Editing an antibody against a STAS domain protein

The target is a STAS domain-containing protein from Gammaproteobacteria: MFGNEWMTTHMAESITYQLEKFSDISKAESLHEKLESYLNDGVNVSIDASQVERIDTSAMQILLSLFATMEKQHMQYSISNPSEPFVKAASLLGVSEFLKLQH

The starting design is an antibody Fv: VH: EVQLVESGGGLVQPGGSLRLSCAASGFTVEYNAIHWVRQAPGKGLEWIGEIRVNFGSTNVHEKFKDRFTISVDKAKNSAYLQMNSLRAEDTAVYYCTRYVRDQDTGELIPVWGQGTLVTVSS VL: DIQLTQSPSSLSASVGDRVTITCRASESVKGGNRDKLQWYQQKPGKAPKLLIYAASKLQSGVPSRFSGSGSGTDFTLTISSLQPEDFATYYCQQLKYPVTFGQGTKLEIK

Structure prediction before any mutation:
């Protein structure tokens, strides 16, 4: 039953992508293009959110869209060392559990 | 700039234990998967396993799971391969490696250490 | 486990020859939209050196005489004009779990 669903979760390649201090709409196109390329290449993604001082809804929506697709394809994703502003933004949008944020 | 350096190899008797170290520089092991690969004298390459601290996962091949464990010490920026119940067929050069894509270009940039020799002999 | 079988296991060739080495996988090595298949060169006493990744993409700094082709389960490494420094053992590798390597192809120049 689950044989084909395991293929994408069994990839050895990964990357840690560091978000900039300001992850806003002016940076959203570049972020989307870079992360989509890793998804298309079958690469697991960890987002380093430690430097984030401000993240707006557009950047957060790109992360949500990426991780939703990765979930459907059974790929690994994570948010590492989320800053307080990042956690607050995720909480306001009600997506902390989906992003697997830890306390 | 980016380097992996293996150490801790040597001569050990069958049934013994040995801990190999993989010291990283130029990047952090917390954010990069570290793999262990070995090569017996005159033989091919064999993957042992990997650890991904950021994903909270460790993957060790079924062949080795009962005897080998992979761990990380973030403070020393190092990965380790603990080998127990060693056998003659475990004699090999052990490499640590990283299979990481360049964040900007997407190019696969592997890093291999120089290797450390483990000899298991009676 | 995905088995990778290389052919031939060894060969001898002269400088200037075109050389092909094949790698056959027991099942698909695709992850996402890519064949997760690499080619390495290894000289005695040295760690493997990456030549080709994602089946056909040439690593930076690798001479253009090296090329890779194939998809799915059947892959080929080609050296278009063999040079003296190309004697080595060549390995294919796939990056689905568990990661596996081909058994190697020893290329002797002469």
């Amino acid at each position: 039953m689950f044989g084909n669903e395991w293929m994408t979760t069994h990839m050895a390649e990964s990357i840690t992508y560091q978000l900039e201090k300001f992850s806003d709409i002016s940076k959203a196109e570049s972020l989307h293009e870079k992360l989509e390329s890793y998804l298309n290449d079958g690469v697991n993604v960890s987002i380093d959110a430690s430097q984030v001082e401000r993240i707006d809804t557009s950047a957060m929506q790109i992360l949500l869209s990426l991780f939703a697709t990765m979930e459907k394809q059974h790929m690994q994703y994570s948010i590492s060392n989320p800053s307080e502003p990042f956690v607050k933004a995720a909480s306001l949008l009600g997506v902390s559990e989906f992003l697997k944020l830890q306390h | 700039e980016v380097q992996l350096v293996e150490s801790g190899g040597g001569l050990v008797q069958p049934g013994g234990s040995l801990r190999l170290s993989c010291a990283a520089s130029g990047f952090t092991v917390e954010y990069n998967a570290i793999h262990w690969v070995r090569q017996a004298p005159g033989k091919g390459l064999e993957w042992i396993g990997e650890i991904r601290v950021n994903f909270g996962s460790t993957n060790v091949h079924e062949k080795f799971k009962d005897r080998f464990t992979i761990s990380v010490d973030k403070a020393k920026n190092s990965a380790y391969l603990q080998m127990n119940s060693l056998r003659a067929e475990d004699t090999a050069v052990y490499y640590c490696t990283r299979y990481v894509r360049d964040q900007d270009t997407g190019e696969l940039i592997p890093v291999w250490g120089q290797g450390t020799l483990v000899t298991v002999s009676s | 486990d995905i088995q990778l079988t290389q052919s031939p296991s060894s060969l001898s060739a002269s400088v200037g020859d075109r050389v092909t080495i094949t790698c056959r996988a027991s099942e698909s090595v695709k992850g996402g939209n890519r064949d997760k298949l690499q080619w390495y060169q290894q000289k005695p006493g040295k760690a493997p050196k990456l030549l080709i990744y994602a089946a056909s993409k040439l690593q930076s700094g690798v001479p253009s005489r090296f090329s890779g082709s194939g998809s799915g389960t059947d892959f080929t490494l080609t050296i278009s004009s063999l040079q003296p420094e190309d004697f080595a053992t060549y390995y294919c590798q796939q990056l689905k779990y568990p990661v596996t390597f081909g058994q190697g192809t020893k290329l002797e120049i002469k």

Antibody residues are marked HC (heavy chain) or LC (light chain) and numbered sequentially along each chain shown; unmarked residues belong to the target. All structures and binding effects here are computed and would need confirming by experiment.

The light chain's CDR-L3 lies along the target's H10 to A12 loop, while CDR-L1 meets E13 and the helix end at N40 and D41. CDR-H3 reaches the same two acidic residues, along with Y17, K34 and Y38. CDR-H1 and CDR-H2 cover the strands carrying T16, S46 and S78. Each round edits the best design so far and is judged against it.

Problem: How should a variant with HC A33->S and HC R101->F rank against the starting design?

Solution: Far below it in predicted binding. HC A33 in CDR-H1 only grazes S14, but HC R101 in CDR-H3 forms salt bridges with E13 and D41. The variant cannot be placed reliably. Phenylalanine cannot pair with acids, a likely cause, though the edits are not separated.

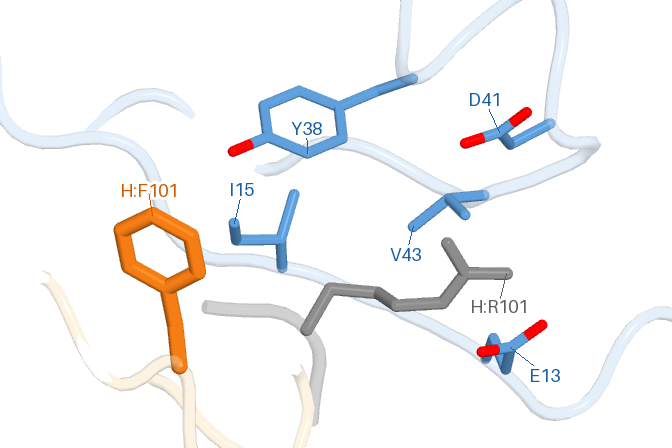
HC R101->F overlaid on the earlier pose near E13, I15 and D41, with the old side chain gray, the new one orange and target residues blue. Each close-up shows one of several predicted models, with close polar atoms joined by dashes; the text counts only contacts that most of the models share.

Problem: Is a variant with LC G32->N and LC Y97->E predicted to bind more strongly?

Solution: No, it appears to bind much more weakly. LC G32 in CDR-L1 skims N40 and G42, while LC Y97 in CDR-L3 covers H10, M11 and A12. No dependable pose emerges. Replacing a broad ring with a charge may spoil that cover, or the glycine's flexibility may be missed.

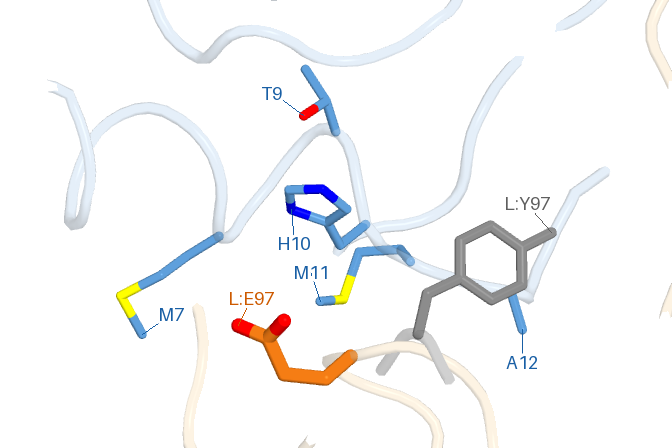
LC Y97->E overlaid on the earlier pose beside H10, M11 and A12.

Problem: Tighter or looser binding after HC N54->L and HC F55->Q?

Solution: Looser, the prediction says. In CDR-H2, HC N54 hydrogen-bonds to T16, S46 and S78, whereas leucine merely rests against S80. HC F55 spreads over S14, N44 to S46, Q76 and Y77, whereas glutamine only brushes S46 and S78. This surface seems to suit a polar residue followed by a nonpolar one.

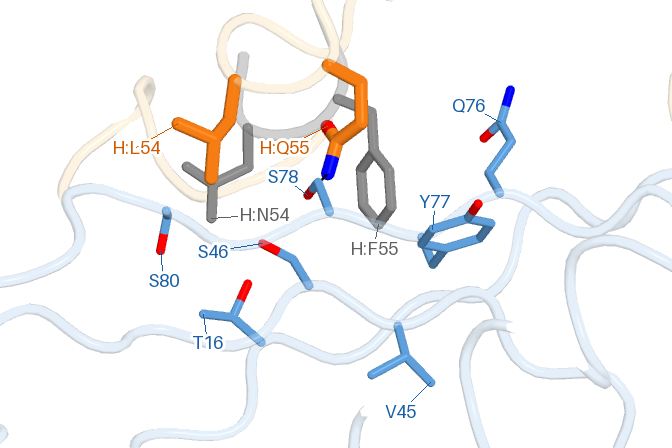
HC N54->L and HC F55->Q near T16, S46, Q76, S78 and S80.

Problem: True or false: together, HC R101->Y, LC L95->F and LC Y97->F change binding very little.

Solution: False; predicted binding deteriorates sharply, leaving the pose uncertain. The edits remove the charge facing E13 and D41, enlarge the leucine lying against A12 and E13, and take the hydroxyl off the ring covering H10 to A12. Blame cannot be divided among them.

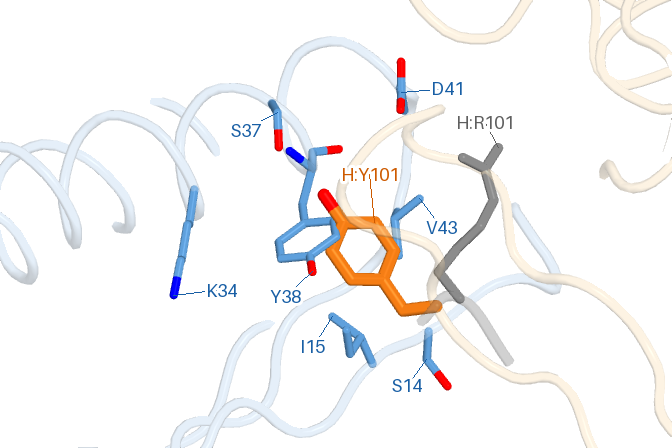
HC R101->Y overlaid on the earlier pose near I15, Y38, D41 and V43.

Problem: Is LC K96->V harmful or helpful?

Solution: Helpful, by the prediction, and it is kept. Both side chains lean on M11 from CDR-L3, but a compact, uncharged valine plausibly suits methionine better. Elsewhere, HC F55 gains contact with S78, HC Y99 meets E13, and LC N33 adds a hydrogen bond to N40.

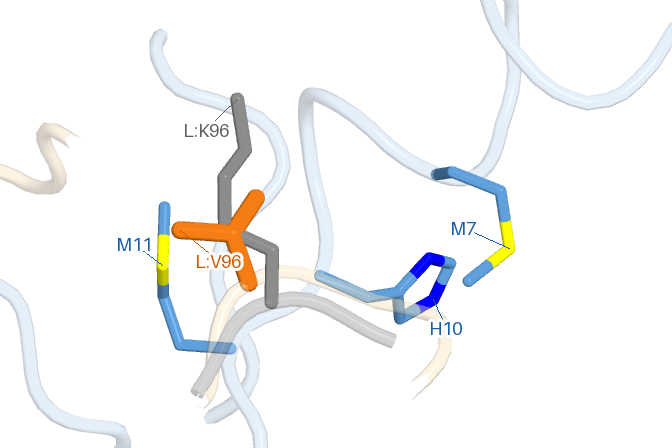
LC K96->V beside M7, H10 and M11.

Problem: Might LC L95->N make this a weaker binder?

Solution: Yes, a much weaker one is predicted. LC L95 nestles against A12 and E13 and shares a backbone hydrogen bond with A12. Asparagine is similar in size but polar, and no trustworthy pose remains, suggesting that the nonpolar side chain helps seat the loop.

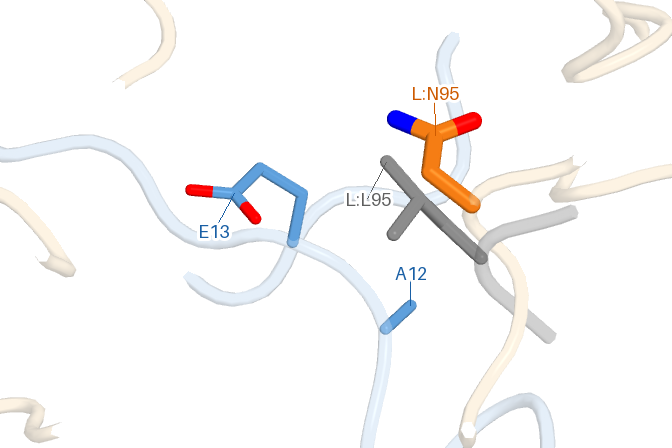
LC L95->N with A12 and E13.

Problem: Where should LC K36->Y rank against the best design so far?

Solution: Far below it in modelled binding. This CDR-L1 lysine forms a salt bridge with E13 and hydrogen-bonds to the backbone of D41 and G42. With tyrosine, the complex cannot be positioned with confidence. That cluster of oxygens probably needs a slender, positive partner.

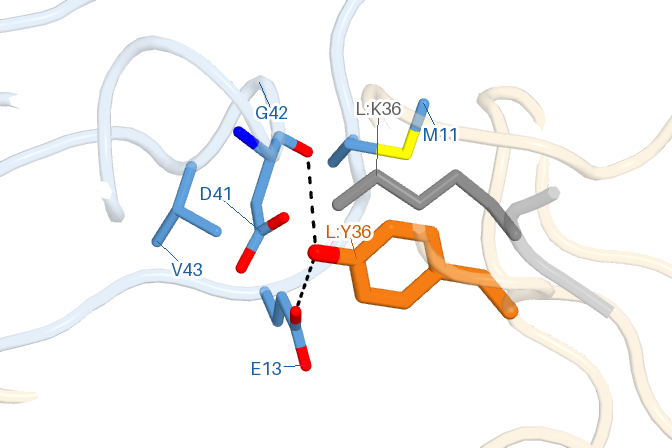
LC K36->Y near E13, D41 and G42.

Problem: Is the HC D102->N variant predicted to bind more strongly?

Solution: No, it appears comparable, and is not adopted. Either residue only grazes I15 from CDR-H3, so charge seems to matter little here. LC N33 loses some contact with N40, without apparent cost.

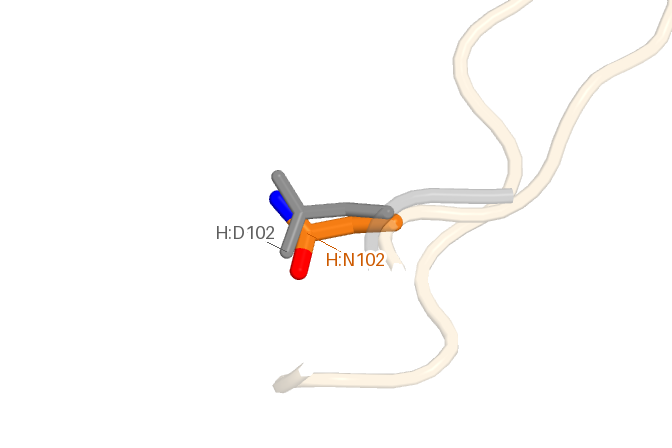
HC D102->N, with no target residue near enough to draw.

Problem: Tighter or looser after HC R52->L?

Solution: Looser, as modelled. The CDR-H2 arginine hydrogen-bonds to Q76 and the M11 backbone; leucine makes neither bond and scarcely reaches N44. HC Q103 also loses its bond to Q18, and gains such as HC H35 meeting A12 do not compensate. Reach and hydrogen-bond donors both seem useful here.

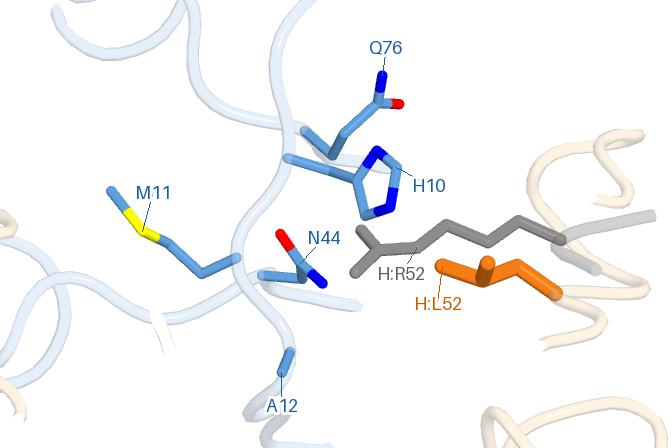
HC R52->L near M11, A12, N44 and Q76.

Problem: True or false: LC L95->N with LC V96->G changes binding very little.

Solution: False; computed binding falls steeply, with no settled pose. The nonpolar side chains against M11, A12 and E13 are both gone. The asparagine edit alone already has this effect, so all we learn about glycine is that it offers no rescue.

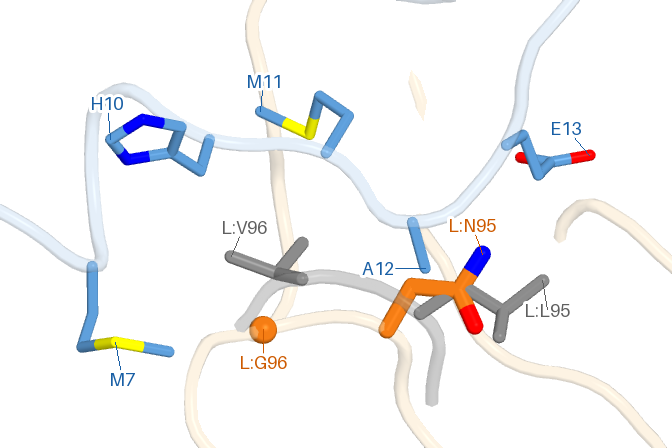
LC L95->N and LC V96->G overlaid on the earlier pose along H10 to E13.

Problem: Are HC Y31->L and HC Y99->F together harmful or helpful?

Solution: Helpful in the model, and both carry forward. In the best design so far, HC Y31 in CDR-H1 rests on S80; leucine instead bonds through its backbone to T16. In CDR-H3, HC F99 keeps the backbone bond to S14 but gives up contact with E13. HC N54 gains a bond to S78, and HC F55 gains S14 and N44. Better seating of CDR-H2 may explain the result, but neither edit is isolated.

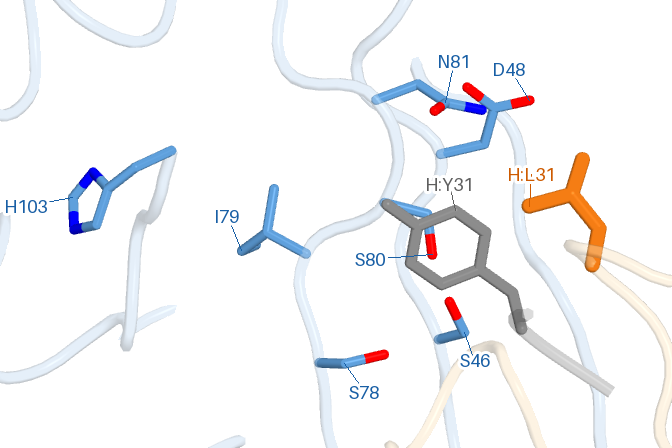
HC Y31->L near S46, D48, S80 and N81.

Problem: Would HC R52->Y with HC F55->S make a weaker binder?

Solution: Yes, far weaker by prediction, and without a credible pose. CDR-H2 gives up both the arginine linking M11 to Q76 and the ring spanning the strands. Serine is probably too small to cover that surface, though either edit could be responsible.

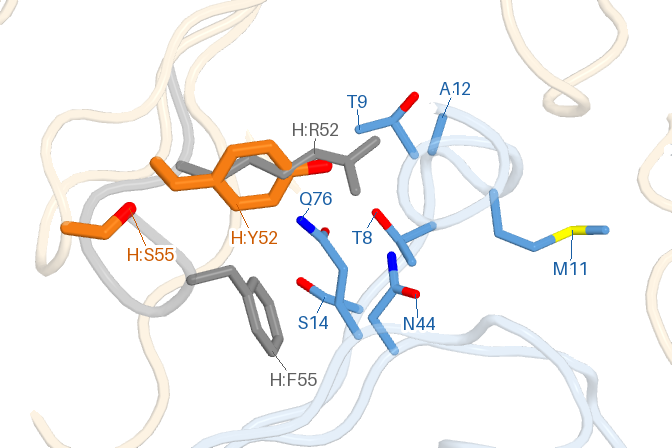
HC R52->Y and HC F55->S overlaid on the earlier pose near M11, S14, N44 and Q76.

Problem: How should LC G31->V rank against the best design so far?

Solution: Below it in predicted binding. The CDR-L1 glycine lightly skirts M11 and N40 to G42. Valine sits against M11 and HC R52 gains a bond to A12, but LC N33 loses one to N40. A branched side chain may distort this loop, so added contact need not help.

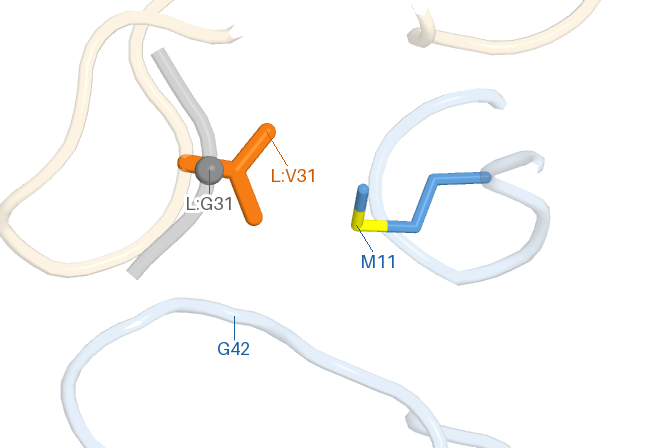
LC G31->V beside M11 and G42.

Problem: Is the HC Q103->M variant predicted to bind more strongly?

Solution: No, it appears to bind more weakly. The CDR-H3 glutamine lies against I15 and Y17, bonds to the Q18 backbone, and uses its own backbone to bond to Y38. Methionine holds no lasting contact, and HC R101 loses both salt bridges despite gaining a bond to Y38. The glutamine's amide may anchor the whole loop.

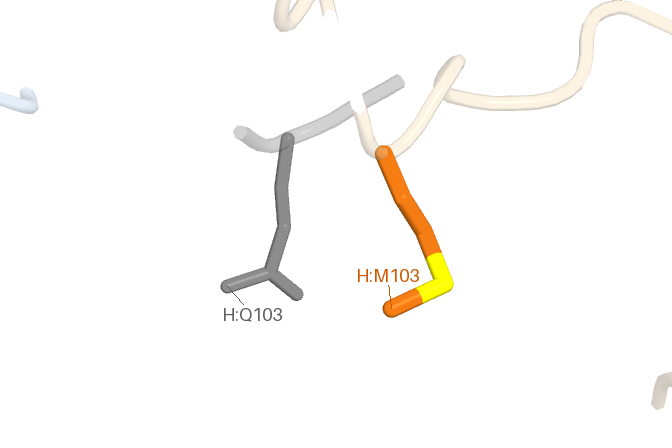
HC Q103->M with the old binder overlaid on the new pose, and no target residue near enough to draw.

Problem: Tighter or looser after HC V100->G, HC G106->S and LC N33->S?

Solution: Tighter, according to the model, and all three are retained. In CDR-H3, HC G100 gives up a faint contact with S14, and HC S106 just reaches S37 and Y38. LC S33 keeps the backbone pairing with N40 and also bonds its side chain to that backbone. HC N54 gains bonds to S46 and S80, while CDR-H3 loses contact with I15. The loops may settle more favorably, but no single edit can take the credit.

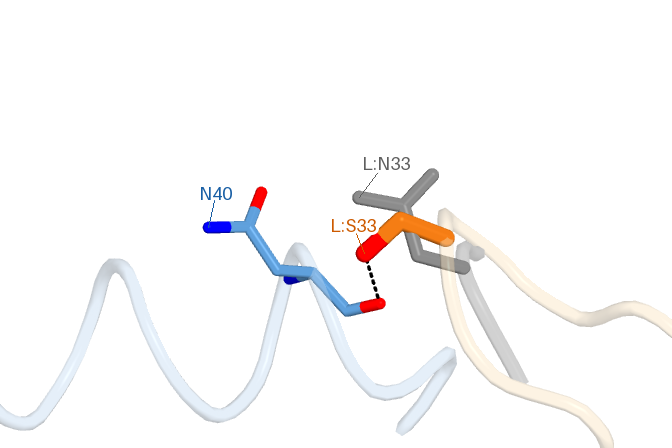
LC N33->S beside N40.

Problem: True or false: HC L31->Y, HC R101->Y and HC S106->G together change binding very little.

Solution: False; predicted binding drops greatly. The restored HC Y31 adds contacts with D48 and N81, while HC G106 leaves the helix. HC Y101 hydrogen-bonds to E13, but the salt bridges to E13 and D41 vanish. Lost charge is the likeliest cause, consistent with the other aromatic substitutions there, although none is tested alone.

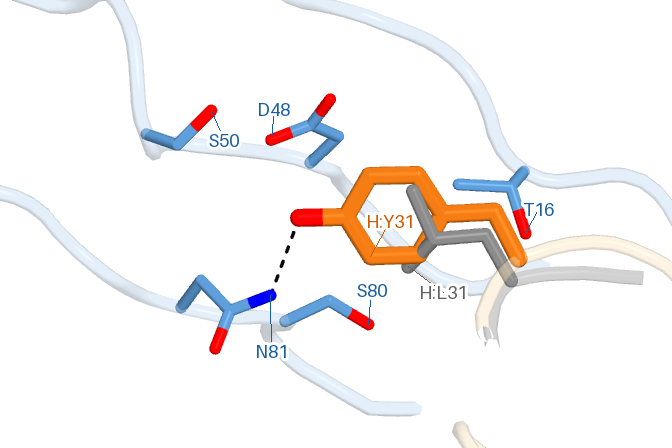
HC L31->Y near T16, D48, S80 and N81.

Problem: Is the combination of HC R52->N, HC F55->M and HC S106->K harmful or helpful?

Solution: Very harmful, the prediction suggests. HC N52 bonds to S14 in place of M11, A12 and Q76. HC M55 keeps most of the ring's contacts except S14, and HC K106 leans on S37 and Y38. HC N54 and HC S57 lose bonds to S46 and Q76. A frayed CDR-H2 network may outweigh the added helix contact.

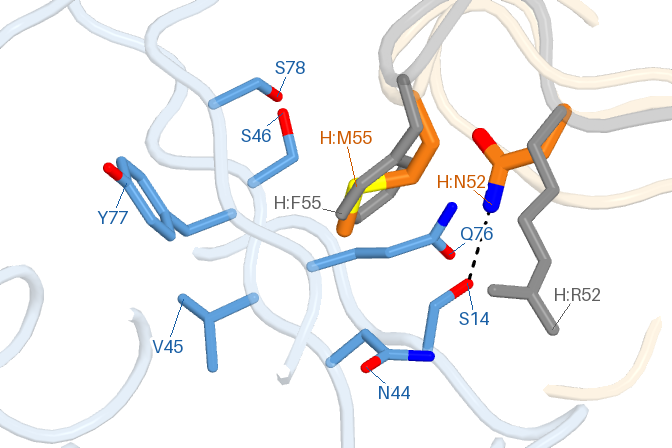
HC R52->N and HC F55->M near S14, N44, S46 and Q76.

Problem: Might HC S57->E, LC Y97->R and LC V99->Y make a weaker binder?

Solution: Yes, a weaker one is expected. HC E57 keeps the CDR-H2 bond to Q76. In CDR-L3, LC R97 leaves H10 to A12 for T8, and LC Y99 bonds to the E13 backbone where valine only skimmed A12. LC L95 loses its bond to A12, and HC N54 those to S46 and S80. The new bonds seem not to repay these losses.

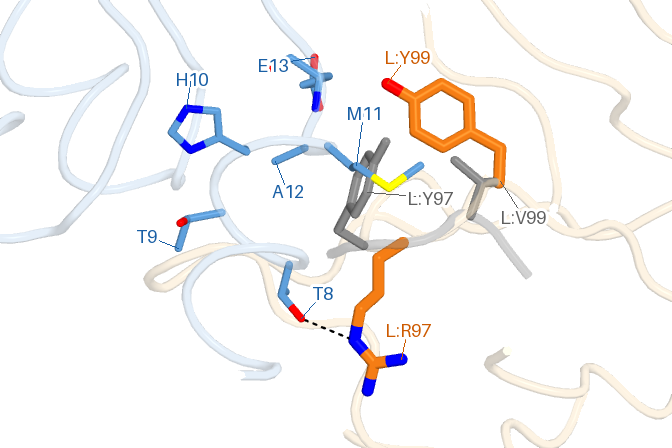
LC Y97->R and LC V99->Y along T8 to E13.

The best design overall carries HC Y31->L, HC Y99->F, HC V100->G, HC G106->S, LC N33->S and LC K96->V. It has a confidently modelled interface and is predicted to bind far better than the start.

Its sequence is: VH: EVQLVESGGGLVQPGGSLRLSCAASGFTVELNAIHWVRQAPGKGLEWIGEIRVNFGSTNVHEKFKDRFTISVDKAKNSAYLQMNSLRAEDTAVYYCTRFGRDQDTSELIPVWGQGTLVTVSS VL: DIQLTQSPSSLSASVGDRVTITCRASESVKGGSRDKLQWYQQKPGKAPKLLIYAASKLQSGVPSRFSGSGSGTDFTLTISSLQPEDFATYYCQQLVYPVTFGQGTKLEIK

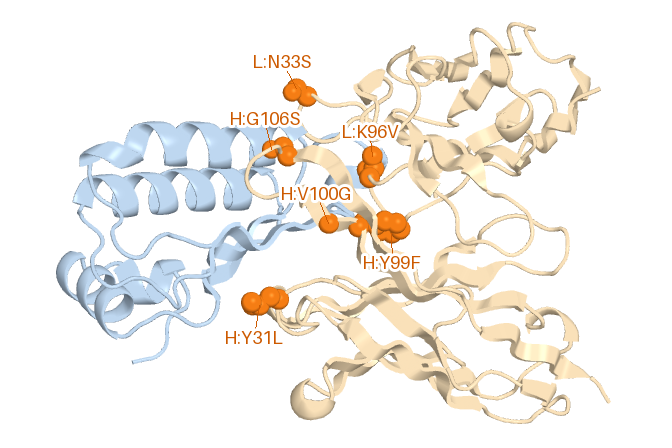
The final complex, with the target pale blue, the binder pale orange and side chains that differ from the start as orange spheres.

The predictions favor positive charge facing E13 and D41, supplied by HC R101, LC K36 and LC R34. Along H10 to E13, they favor nonpolar cover from LC L95 and LC V96, plus the ring of LC Y97. Across the strands, they favor a broad hydrophobic side chain at HC F55 and hydrogen bonding from HC N54. The long HC R52 links the M11 and A12 backbone to Q76, and the amide of HC Q103 reaches the Q18 backbone. Small residues fit near N40 and G42, as with LC G31 and LC S33.

The predictions argue against aromatic replacements for HC R101 or LC K36, asparagine at LC 95, and shortening HC R52. They also discourage buying a new contact at the cost of neighboring hydrogen bonds or salt bridges.